The target is RNA polymerase subunit sigma-24 from Verrucomicrobiota.

Target sequence: MEHAESLFQTHSGSGDALSEDRIFERTWAETLVTGGLDRLAAFYKTEGKEKLFEELRVFLPGSEAPLPSYAALAVRLGTQESTLRSHVTRLRARYREALREEVRHTVQTDGEVDAELRELLRVLTAS

Starting nanobody (VHH), numbered sequentially along the chain: QVQLVESGGGSVQAGGSLRLSCAASGYTFSDYIVGWFRQAPGKEREGVAALSGSNGKTYYADSVKGRFTVSLDNAKNTVYLQMNSLKPEDTALYYCAANFAVYIQGLDENYFDYWGQGTQVTVSA

Predicted complex (target, then binder):
């Protein structure tokens, strides 16, 4: 090889190959998450709701900040808590759709999207 | 549209067992985290247990660890809460809740966007 090359490197190999597979897998997943967020941000901008998106972004993946209290956030935004919860539920549902669209770009056929999305979720939620 | 229906509540004497069920329609649990919450009279609603359908990870409140077990039956698209060694303090309205699995933060109810109507559990001394 190429197997001779593999021999020179593969004693680092099965453990290192598994580690490299996990790194590639993680990078793939993070790229899709970021792409989904960008797609969602663009959608909210075209709807004239970019300020709403920025205020609620903390409720999406990739934020390490603690979730704000809905009561406190509702006061700050001058709205009712129930309205805010509806906005967040819709935002999260739209993110799922955006993430699905990102996944569609990574598969050969539309029929593969659901399986690939499940694989993405497995990687993102692996302990 | 995600819809959740709880069942299995009832009355039982202390030390007894109950199994709650949460059946979903409109999606499969493999993409979701599903949680159990409870609200006792005069108290705030609290997280009890949760299970991520994507990786099988489970979360438990300290007050129920070792007594309650959350599990998933993929074939029936149903999450169960097995409650053993029940105490009067476990008396509450129990809710099933769910969200897209990517939101993994344990038992904080604000990560759960979809909720059932609740099922009553009553534990007599």
């Amino acid at each position: 090889m190429e197997h001779a090359e593999s021999l020179f490197q593969t004693h680092s190999g099965s453990g290192d190959a598994l580690s490299e597979d996990r790194i590639f897998e993680r990078t793939w997943a993070e790229t899709l998450v970021t792409g989904g967020l960008d797609r969602l941000a663009a959608f909210y901008k075209t709807e004239g709701k970019e300020k709403l998106f920025e205020e609620l972004r903390v409720f999406l993946p990739g934020s390490e900040a603690p979730l704000p209290s809905y009561a406190a956030l509702a006061v700050r935004l001058g709205t009712q808590e129930s309205t805010l919860r509806s906005h967040v539920t819709r935002l999260r549902a739209r993110y799922r759709e955006a993430l699905r669209e990102e996944v569609r770009h990574t598969v050969q056929t539309d029929g593969e999207v659901d399986a690939e999305l499940r694989e993405l979720l497995r990687v993102l939620t692996a302990s | 549209q995600v819809q959740l229906v709880e069942s299995g509540g009832g009355s039982v004497q202390a030390g007894g067992s109950l199994r709650l069920s949460c059946a979903a329609s409109g999606y499969t649990f493999s993409d979701y985290i599903v949680g159990w919450f409870r609200q006792a009279p005069g108290k705030e609603r609290e997280g009890v247990a949760a299970l991520s359908g994507s990786n099988g990870k489970t979360y438990y409140a300290d007050s129920v660890k070792g007594r309650f077990t959350v599990s998933l039956d993929n074939a029936k698209n149903t999450v169960y809460l097995q409650m053993n060694s029940l105490k009067p303090e476990d008396t509450a309205l129990y809710y099933c809740a769910a969200n897209f699995a990517v939101y993994i933060q344990g038992l904080d109810e604000n990560y759960f966007d979809y909720w059932g109507q609740g099922t009553q559990v009553t534990v007599s001394a």

All structures and outcomes here are computed predictions, and none has been tested experimentally.

The Y111->F variant's predicted affinity for the target decreases. In the starting design, Y111 of the binder's CDR3 rests against target L67. Phenylalanine keeps the ring and drops only the hydroxyl, yet the complex can no longer be modelled with confidence. The hydroxyl may therefore matter, although the contact with a leucine does not explain why. The starting design remains the current lead.

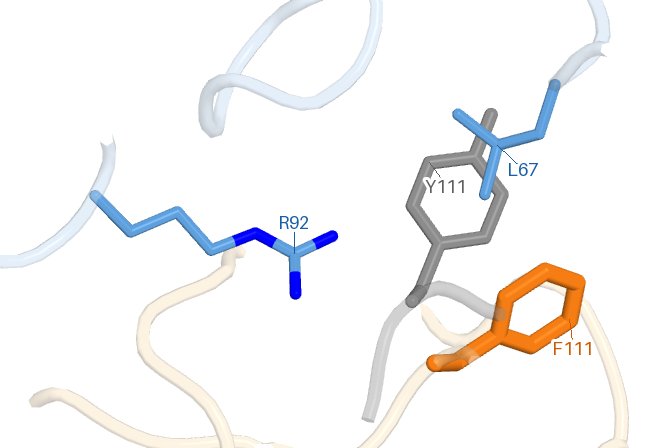
Binder mutation Y111->F, with the old side chain in gray, the new one in orange, and target L67 and R92 in blue. Each close-up shows one of several predicted models, with close polar atoms joined by dashes; the text counts only contacts that most of the models share.

If D108->R + Y114->V is engineered into this binder, the target is predicted to find it a far looser partner. Both CDR3 positions lie at the edge of the interface, D108 grazing target L67 and Y114 grazing target A93. The variant has no reliable placement. Reversing a charge or removing a ring could unsettle the loop, but this design cannot separate the two effects.

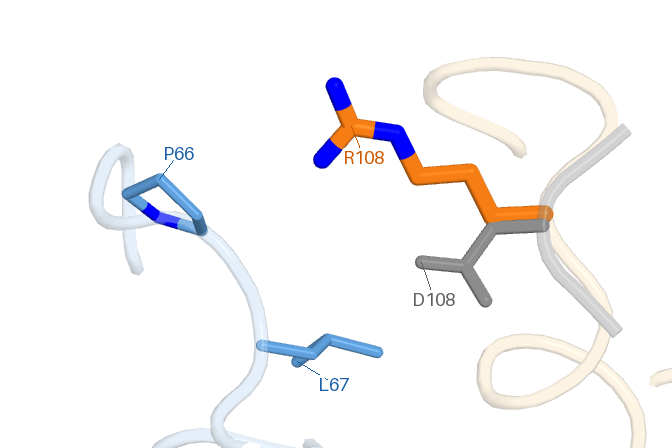
Binder mutation D108->R, shown with target P66 and L67.

The modelled interaction made by the N99->W variant gains a great deal of strength over the current lead. In CDR3, N99 only just reaches target R92, whereas tryptophan lies against both R92 and L67. A broad indole suits the flat guanidinium and aliphatic stem of an arginine, which plausibly explains the gain.

The binder also shifts on the target. Its T28, D31 and F100 pick up contacts with target D114, L117 and P61, respectively. Meanwhile, binder N55 loses its hydrogen bond to target T125, F100 leaves target L121, and Y103 leaves target L60. This design becomes the current lead, and W99 is carried forward.

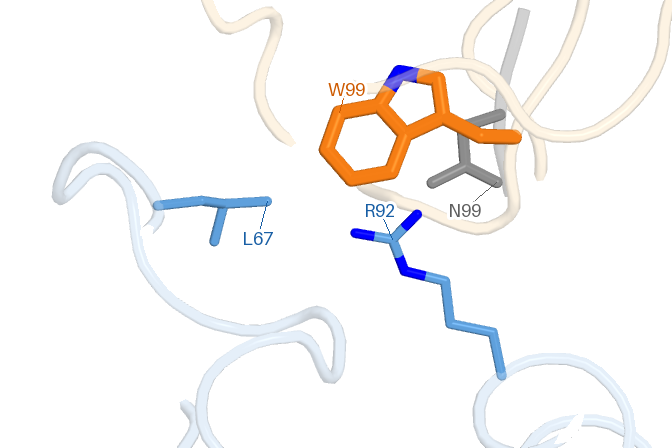
Binder mutation N99->W, shown with target L67 and R92.

The Y114->W variant's computed affinity for the target decreases sharply. In the current lead, this CDR3 tyrosine sits against target T89, and tryptophan does the same. Elsewhere, binder Y27 gains contact with target R96, while binder Q105 loses its hydrogen bond to the backbone of target A65. The larger ring finds no new partner and may disturb the loop, though these small changes hardly account for so large a loss.

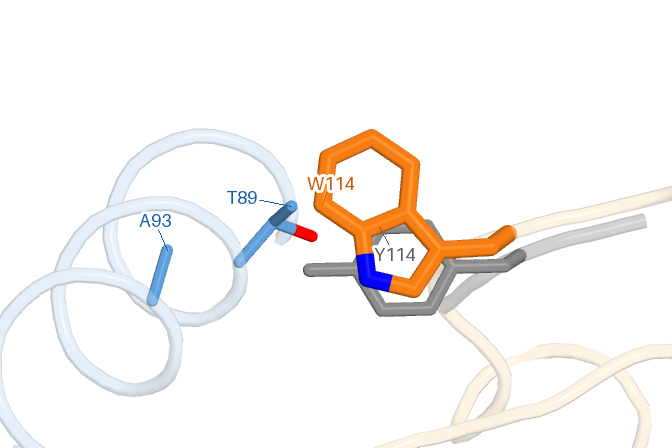
Binder mutation Y114->W, shown with target T89 and A93.

If W99->D + Y103->D is built into the current lead, the target is expected to find it a much looser partner. Two CDR3 rings disappear: W99 from target L67 and R92, and Y103 from target G62, S63, E64 and T125. No dependable complex emerges. Aspartate is too small to cover either surface, and at 103 it may also be repelled by target E64. The share of each mutation is unknown.

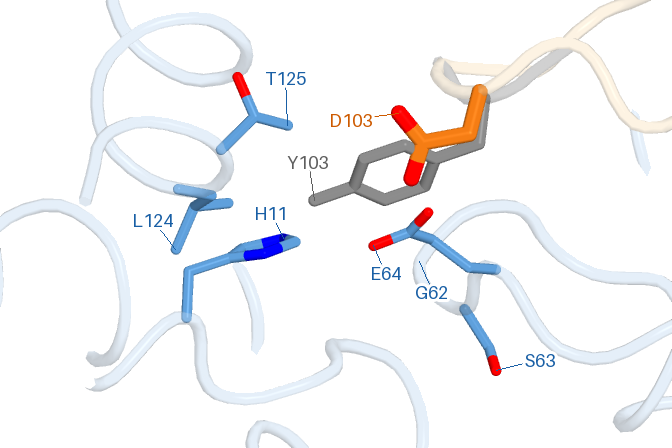
Binder mutation Y103->D, overlaid on the earlier design's pose, with target G62, S63, E64 and T125.

The predicted interaction made by the Y111->W variant loses considerable strength against the current lead. Binder Y111 touches target L67 and uses its backbone to hydrogen-bond with target R92. With tryptophan, the binding geometry becomes uncertain. Taken with the phenylalanine result, this suggests that an aromatic ring is not enough here, and that the particular shape and polarity of tyrosine matter.

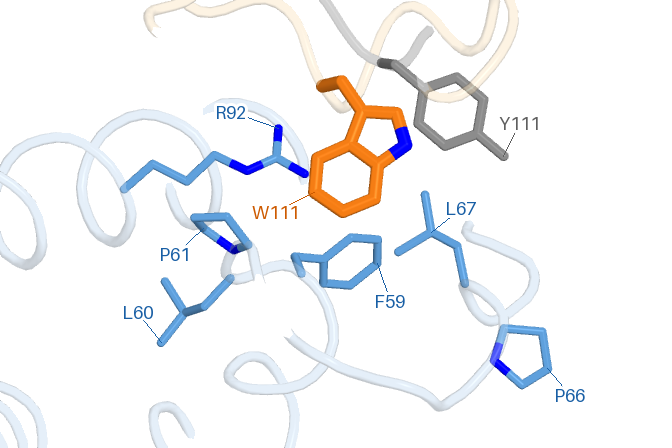
Binder mutation Y111->W, shown with target F59, L60, P61, P66, L67 and R92.

The A101->P variant's predicted affinity for the target falls steeply. A101 makes only glancing contact with target P61, but it directly follows W99 and F100 in CDR3. Proline restricts the backbone and removes its amide hydrogen, so it may misalign those neighbouring rings. The modelled complex is too uncertain to confirm this.

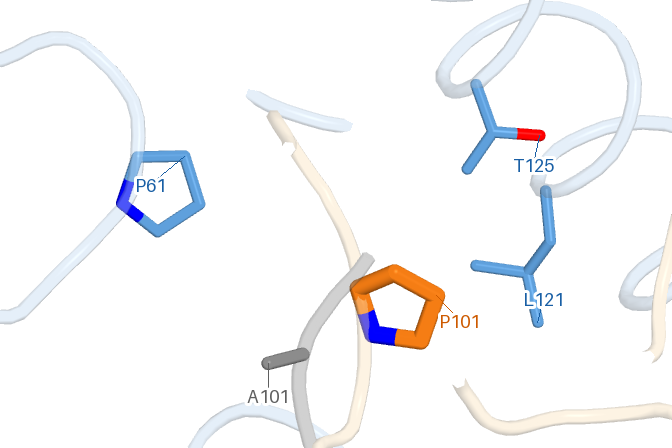
Binder mutation A101->P, shown with target P61, L121 and T125.

With Y27->D engineered into the binder, the target is predicted to find it a looser partner. In CDR1, Y27 merely brushes target R96, and aspartate forms a salt bridge with it. However, binder Q105 loses its hydrogen bond to the backbone of target A65. Since R96 already pairs with binder D31, another carboxylate may add too little to make up for the tyrosine, which could be supporting the shape of CDR1.

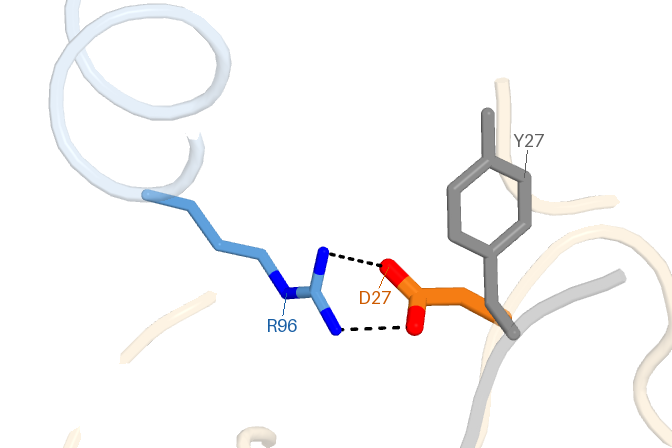
Binder mutation Y27->D, shown with target R96.

The computed interaction made by the N55->Y + A101->L variant is far weaker than that of the current lead. N55 in CDR2 skims target T125, and A101 in CDR3 skims target P61. Larger side chains might fill such gaps, but this variant cannot be placed reliably. Light contact need not mean spare room, although crowding is only a guess and either mutation could be responsible.

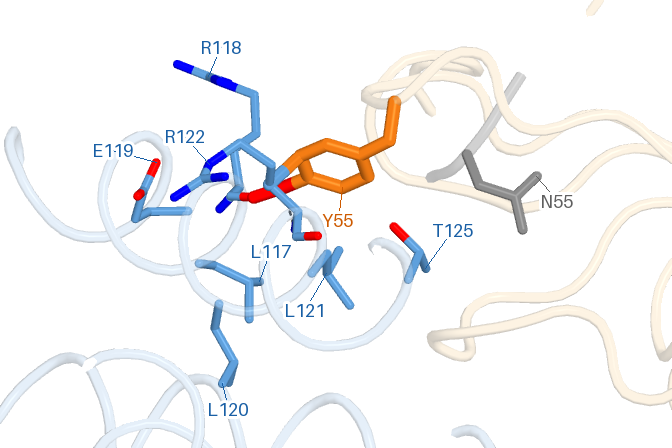
Binder mutation N55->Y, shown with target L117, R118, L121, R122 and T125.

The Y32->V variant's modelled affinity for the target decreases greatly. Y32 in CDR1 both lies against target R96 and hydrogen-bonds to it. Valine is short and has no polar side-chain group, so it is unlikely to do either job, and no trustworthy complex results. The target arginine appears to favor a ring with a polar tip at this position.

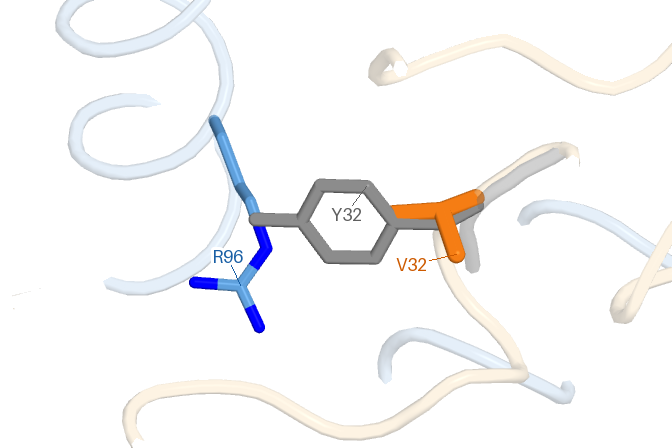
Binder mutation Y32->V, overlaid on the earlier design's pose, with target R96.

If D31->N + Y114->F is introduced, the target is expected to find the binder a far looser partner. D31 in CDR1 forms a salt bridge with target R96 and also touches target L117 and L121, while Y114 rests on target T89. Both mutations roughly preserve shape, yet the variant's placement is doubtful. Losing the charge at 31 is a plausible cause, but the missing hydroxyl at 114 cannot be ruled out.

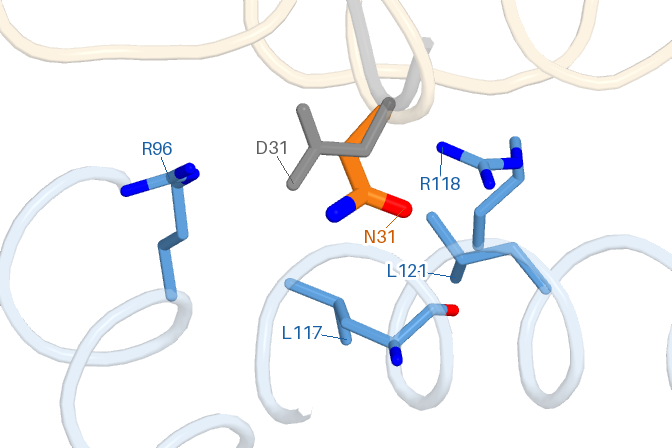
Binder mutation D31->N, overlaid on the earlier design's pose, with target R96, L117, R118 and L121.

The predicted interaction made by the D31->Y + Y103->L variant keeps about the strength of the current lead. Y31 gives up the salt bridge but lies against target R96, D114, L117 and L121, with hydrogen bonds to target R100 and D114. L103 keeps target T125 and releases the target's G62 to E64 loop.

Elsewhere, the backbone of binder G53 bonds to target R118, binder F100 regains target L121, and binder Q105 loses its bond to target A65. Gains and losses seem to cancel, so the salt bridge looks replaceable in this combination. Neither mutation is carried forward.

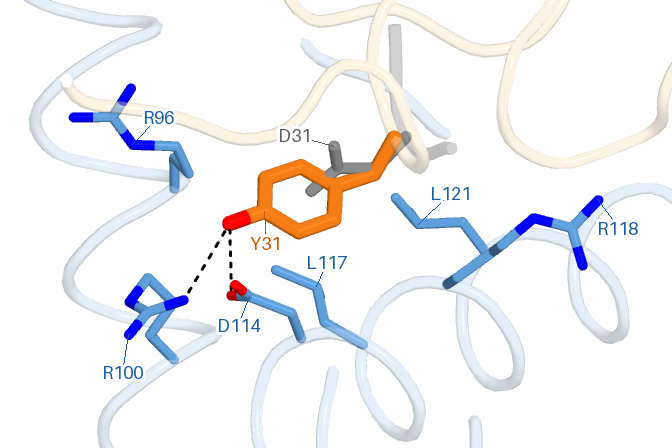
Binder mutation D31->Y, shown with target R96, R100, D114, L117 and L121.

The Y27->R + Y114->F variant's computed affinity for the target drops markedly. Binder Y27 sits at the fringe of target R96 and Y114 against target T89, and the variant yields no credible complex. Arginine at 27 may be repelled by R96. However, Y114->F has now appeared in two much poorer designs without being tried alone, so it could contribute to both.

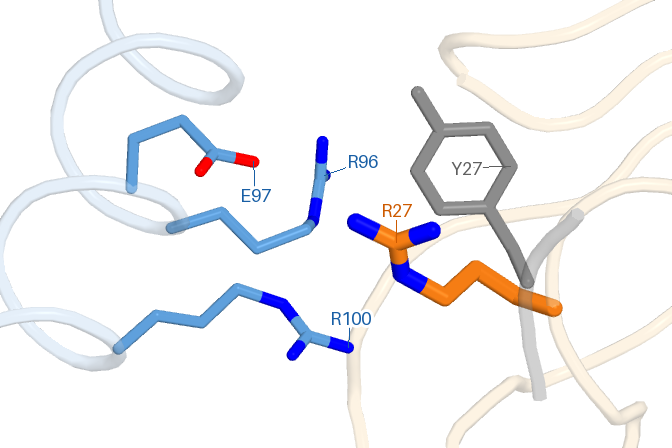
Binder mutation Y27->R, shown with target R96, E97 and R100.

If S54->V + Q105->R is engineered into this binder, the target is predicted to find it a tighter partner. In CDR2, valine keeps serine's contact with target L121 and offers that leucine a more hydrophobic surface. In CDR3, Q105 hydrogen-bonds to the backbone of target E64 and A65, whereas arginine bonds to the backbone of S63. Its positive charge may also suit the nearby E64.

Some contacts lapse: binder T28 with target D114, W99 with target L67, and Y103 with target S63. The gain cannot be assigned to either mutation alone, and both join W99 in the current lead.

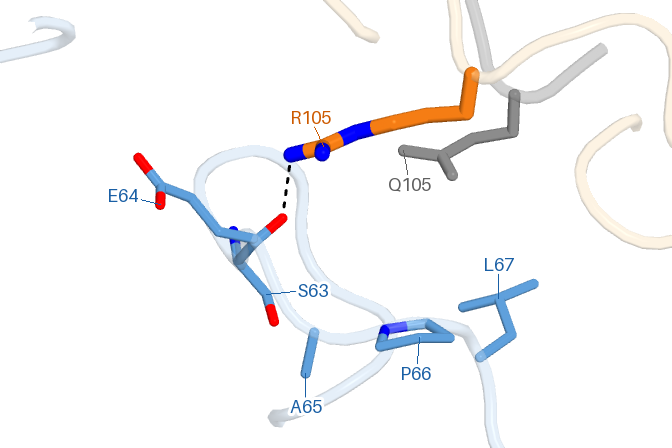
Binder mutation Q105->R, shown with target S63, E64, A65, P66 and L67.

The modelled interaction made by the F100->Q variant loses much strength against the current lead. F100 in CDR3 nestles among target P61, Y95, R96, L99 and L121, a largely hydrophobic site where a loop meets the helices. Glutamine is polar and flexible, and probably cannot fill this site as a phenyl ring does. The variant has no well-defined binding mode.

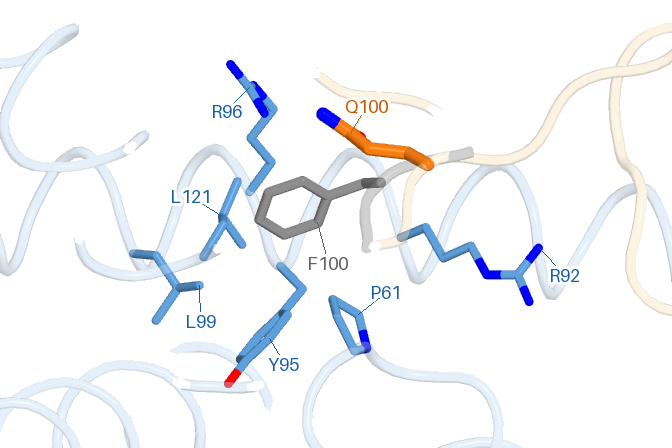
Binder mutation F100->Q, shown with target P61, Y95, R96, L99 and L121.

The Y111->R variant's predicted affinity for the target decreases substantially. Arginine preserves both the contact with target L67 and the backbone hydrogen bond to target R92, and binder D31 even gains contact with target L121. The contacts thus do not explain the loss. A positive charge near R92 may be unfavorable, but phenylalanine and tryptophan also fare poorly, which points to a more specific preference for tyrosine.

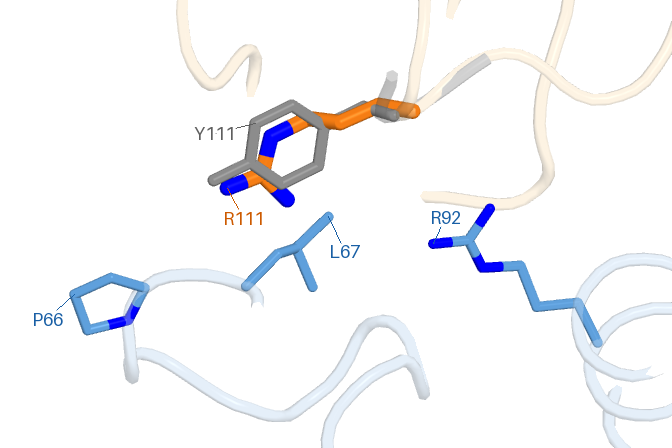
Binder mutation Y111->R, shown with target P66, L67 and R92.

With N110->M in the binder, the target is expected to find it an essentially unchanged partner. In CDR3, N110 touches target Y70 and hydrogen-bonds to target R85, and methionine keeps only the Y70 contact. Hydrogen bonds appear from binder Y32 to target R96 and from the V54 backbone to target R118, perhaps in compensation. The current lead keeps N110.

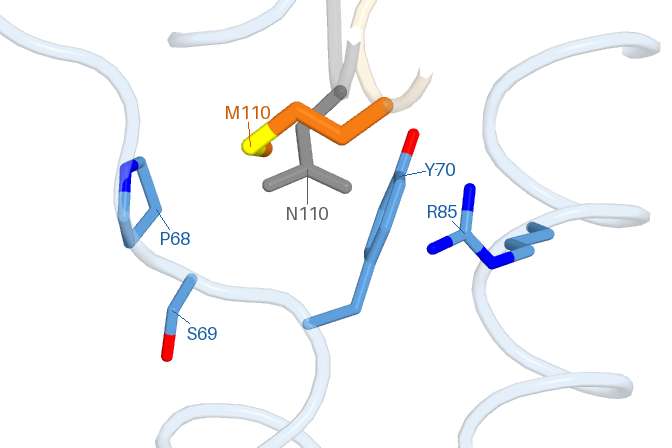
Binder mutation N110->M, shown with target P68, S69, Y70 and R85.

The computed interaction made by the Y103->M variant gains strength over the current lead. By now, Y103 in CDR3 rests on target T125 and hydrogen-bonds to the backbone of target L124. Methionine keeps only the T125 contact, and binder S30 also parts from target R118. The contacts alone do not explain the gain, though a flexible, nonpolar chain may settle against T125 more easily than a rigid ring. M103 is kept.

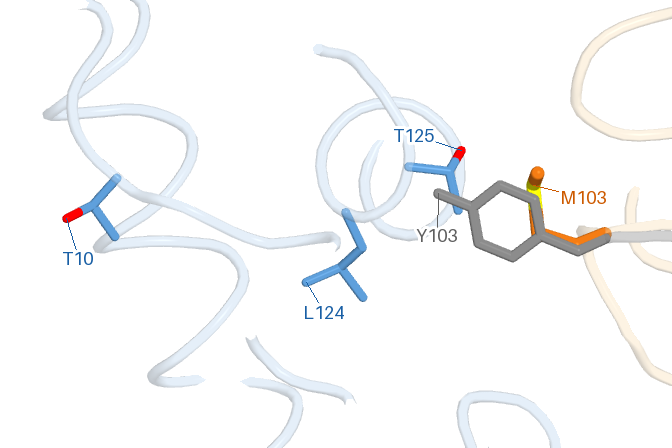
Binder mutation Y103->M, shown with target T10, L124 and T125.

The best design overall carries N99->W + S54->V + Q105->R + Y103->M. It is predicted to bind far better than the starting nanobody, and its interface is modelled with confidence.

Final sequence: QVQLVESGGGSVQAGGSLRLSCAASGYTFSDYIVGWFRQAPGKEREGVAALSGVNGKTYYADSVKGRFTVSLDNAKNTVYLQMNSLKPEDTALYYCAAWFAVMIRGLDENYFDYWGQGTQVTVSA

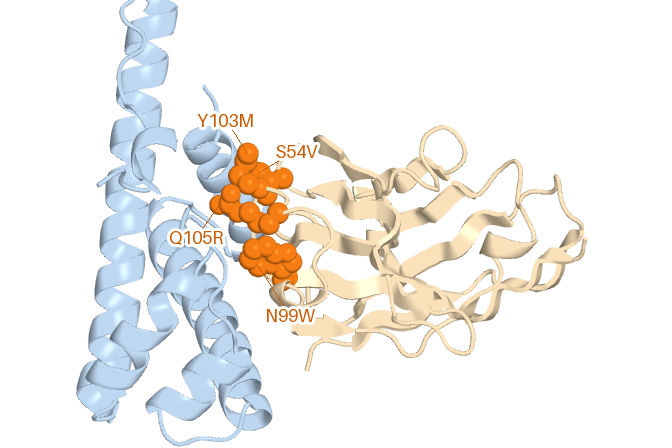
The whole final complex, with the target in pale blue, the binder in pale orange, and side chains that differ from the start as orange spheres.

Against this target, the predictions favor a binder that meets both R92 and R96 with an aromatic ring and a carboxylate. Target R92 is covered by binder W99, the most beneficial single mutation, and is held by a salt bridge from D113 and a hydrogen bond from the Y111 backbone. Target R96 takes the ring and hydrogen bond of binder Y32 and the charge of D31. Next to it, binder F100 fills the hydrophobic site formed by target P61, Y95, L99 and L121. Tyrosine is the favored residue among those tried at binder 111, against target L67, and at 114, against target T89.

Along the target helix bearing L121 and T125, the predictions favor moderately sized nonpolar side chains, as in binder V54, V102 and M103, while the CDR2 backbone bonds to target R118. Binder R105, favored together with V54, reaches the backbone of target S63. There is some freedom at binder 110, which accepts methionine, and at 31, which accepts tyrosine alongside L103.

The predictions argue against trading the rings at binder 32 and 100 for small or polar side chains, giving up W99, replacing Y111, or placing proline at 101 or tryptophan at 114. Designs with a charge at binder 27 also fare worse, even when that charge forms a new salt bridge.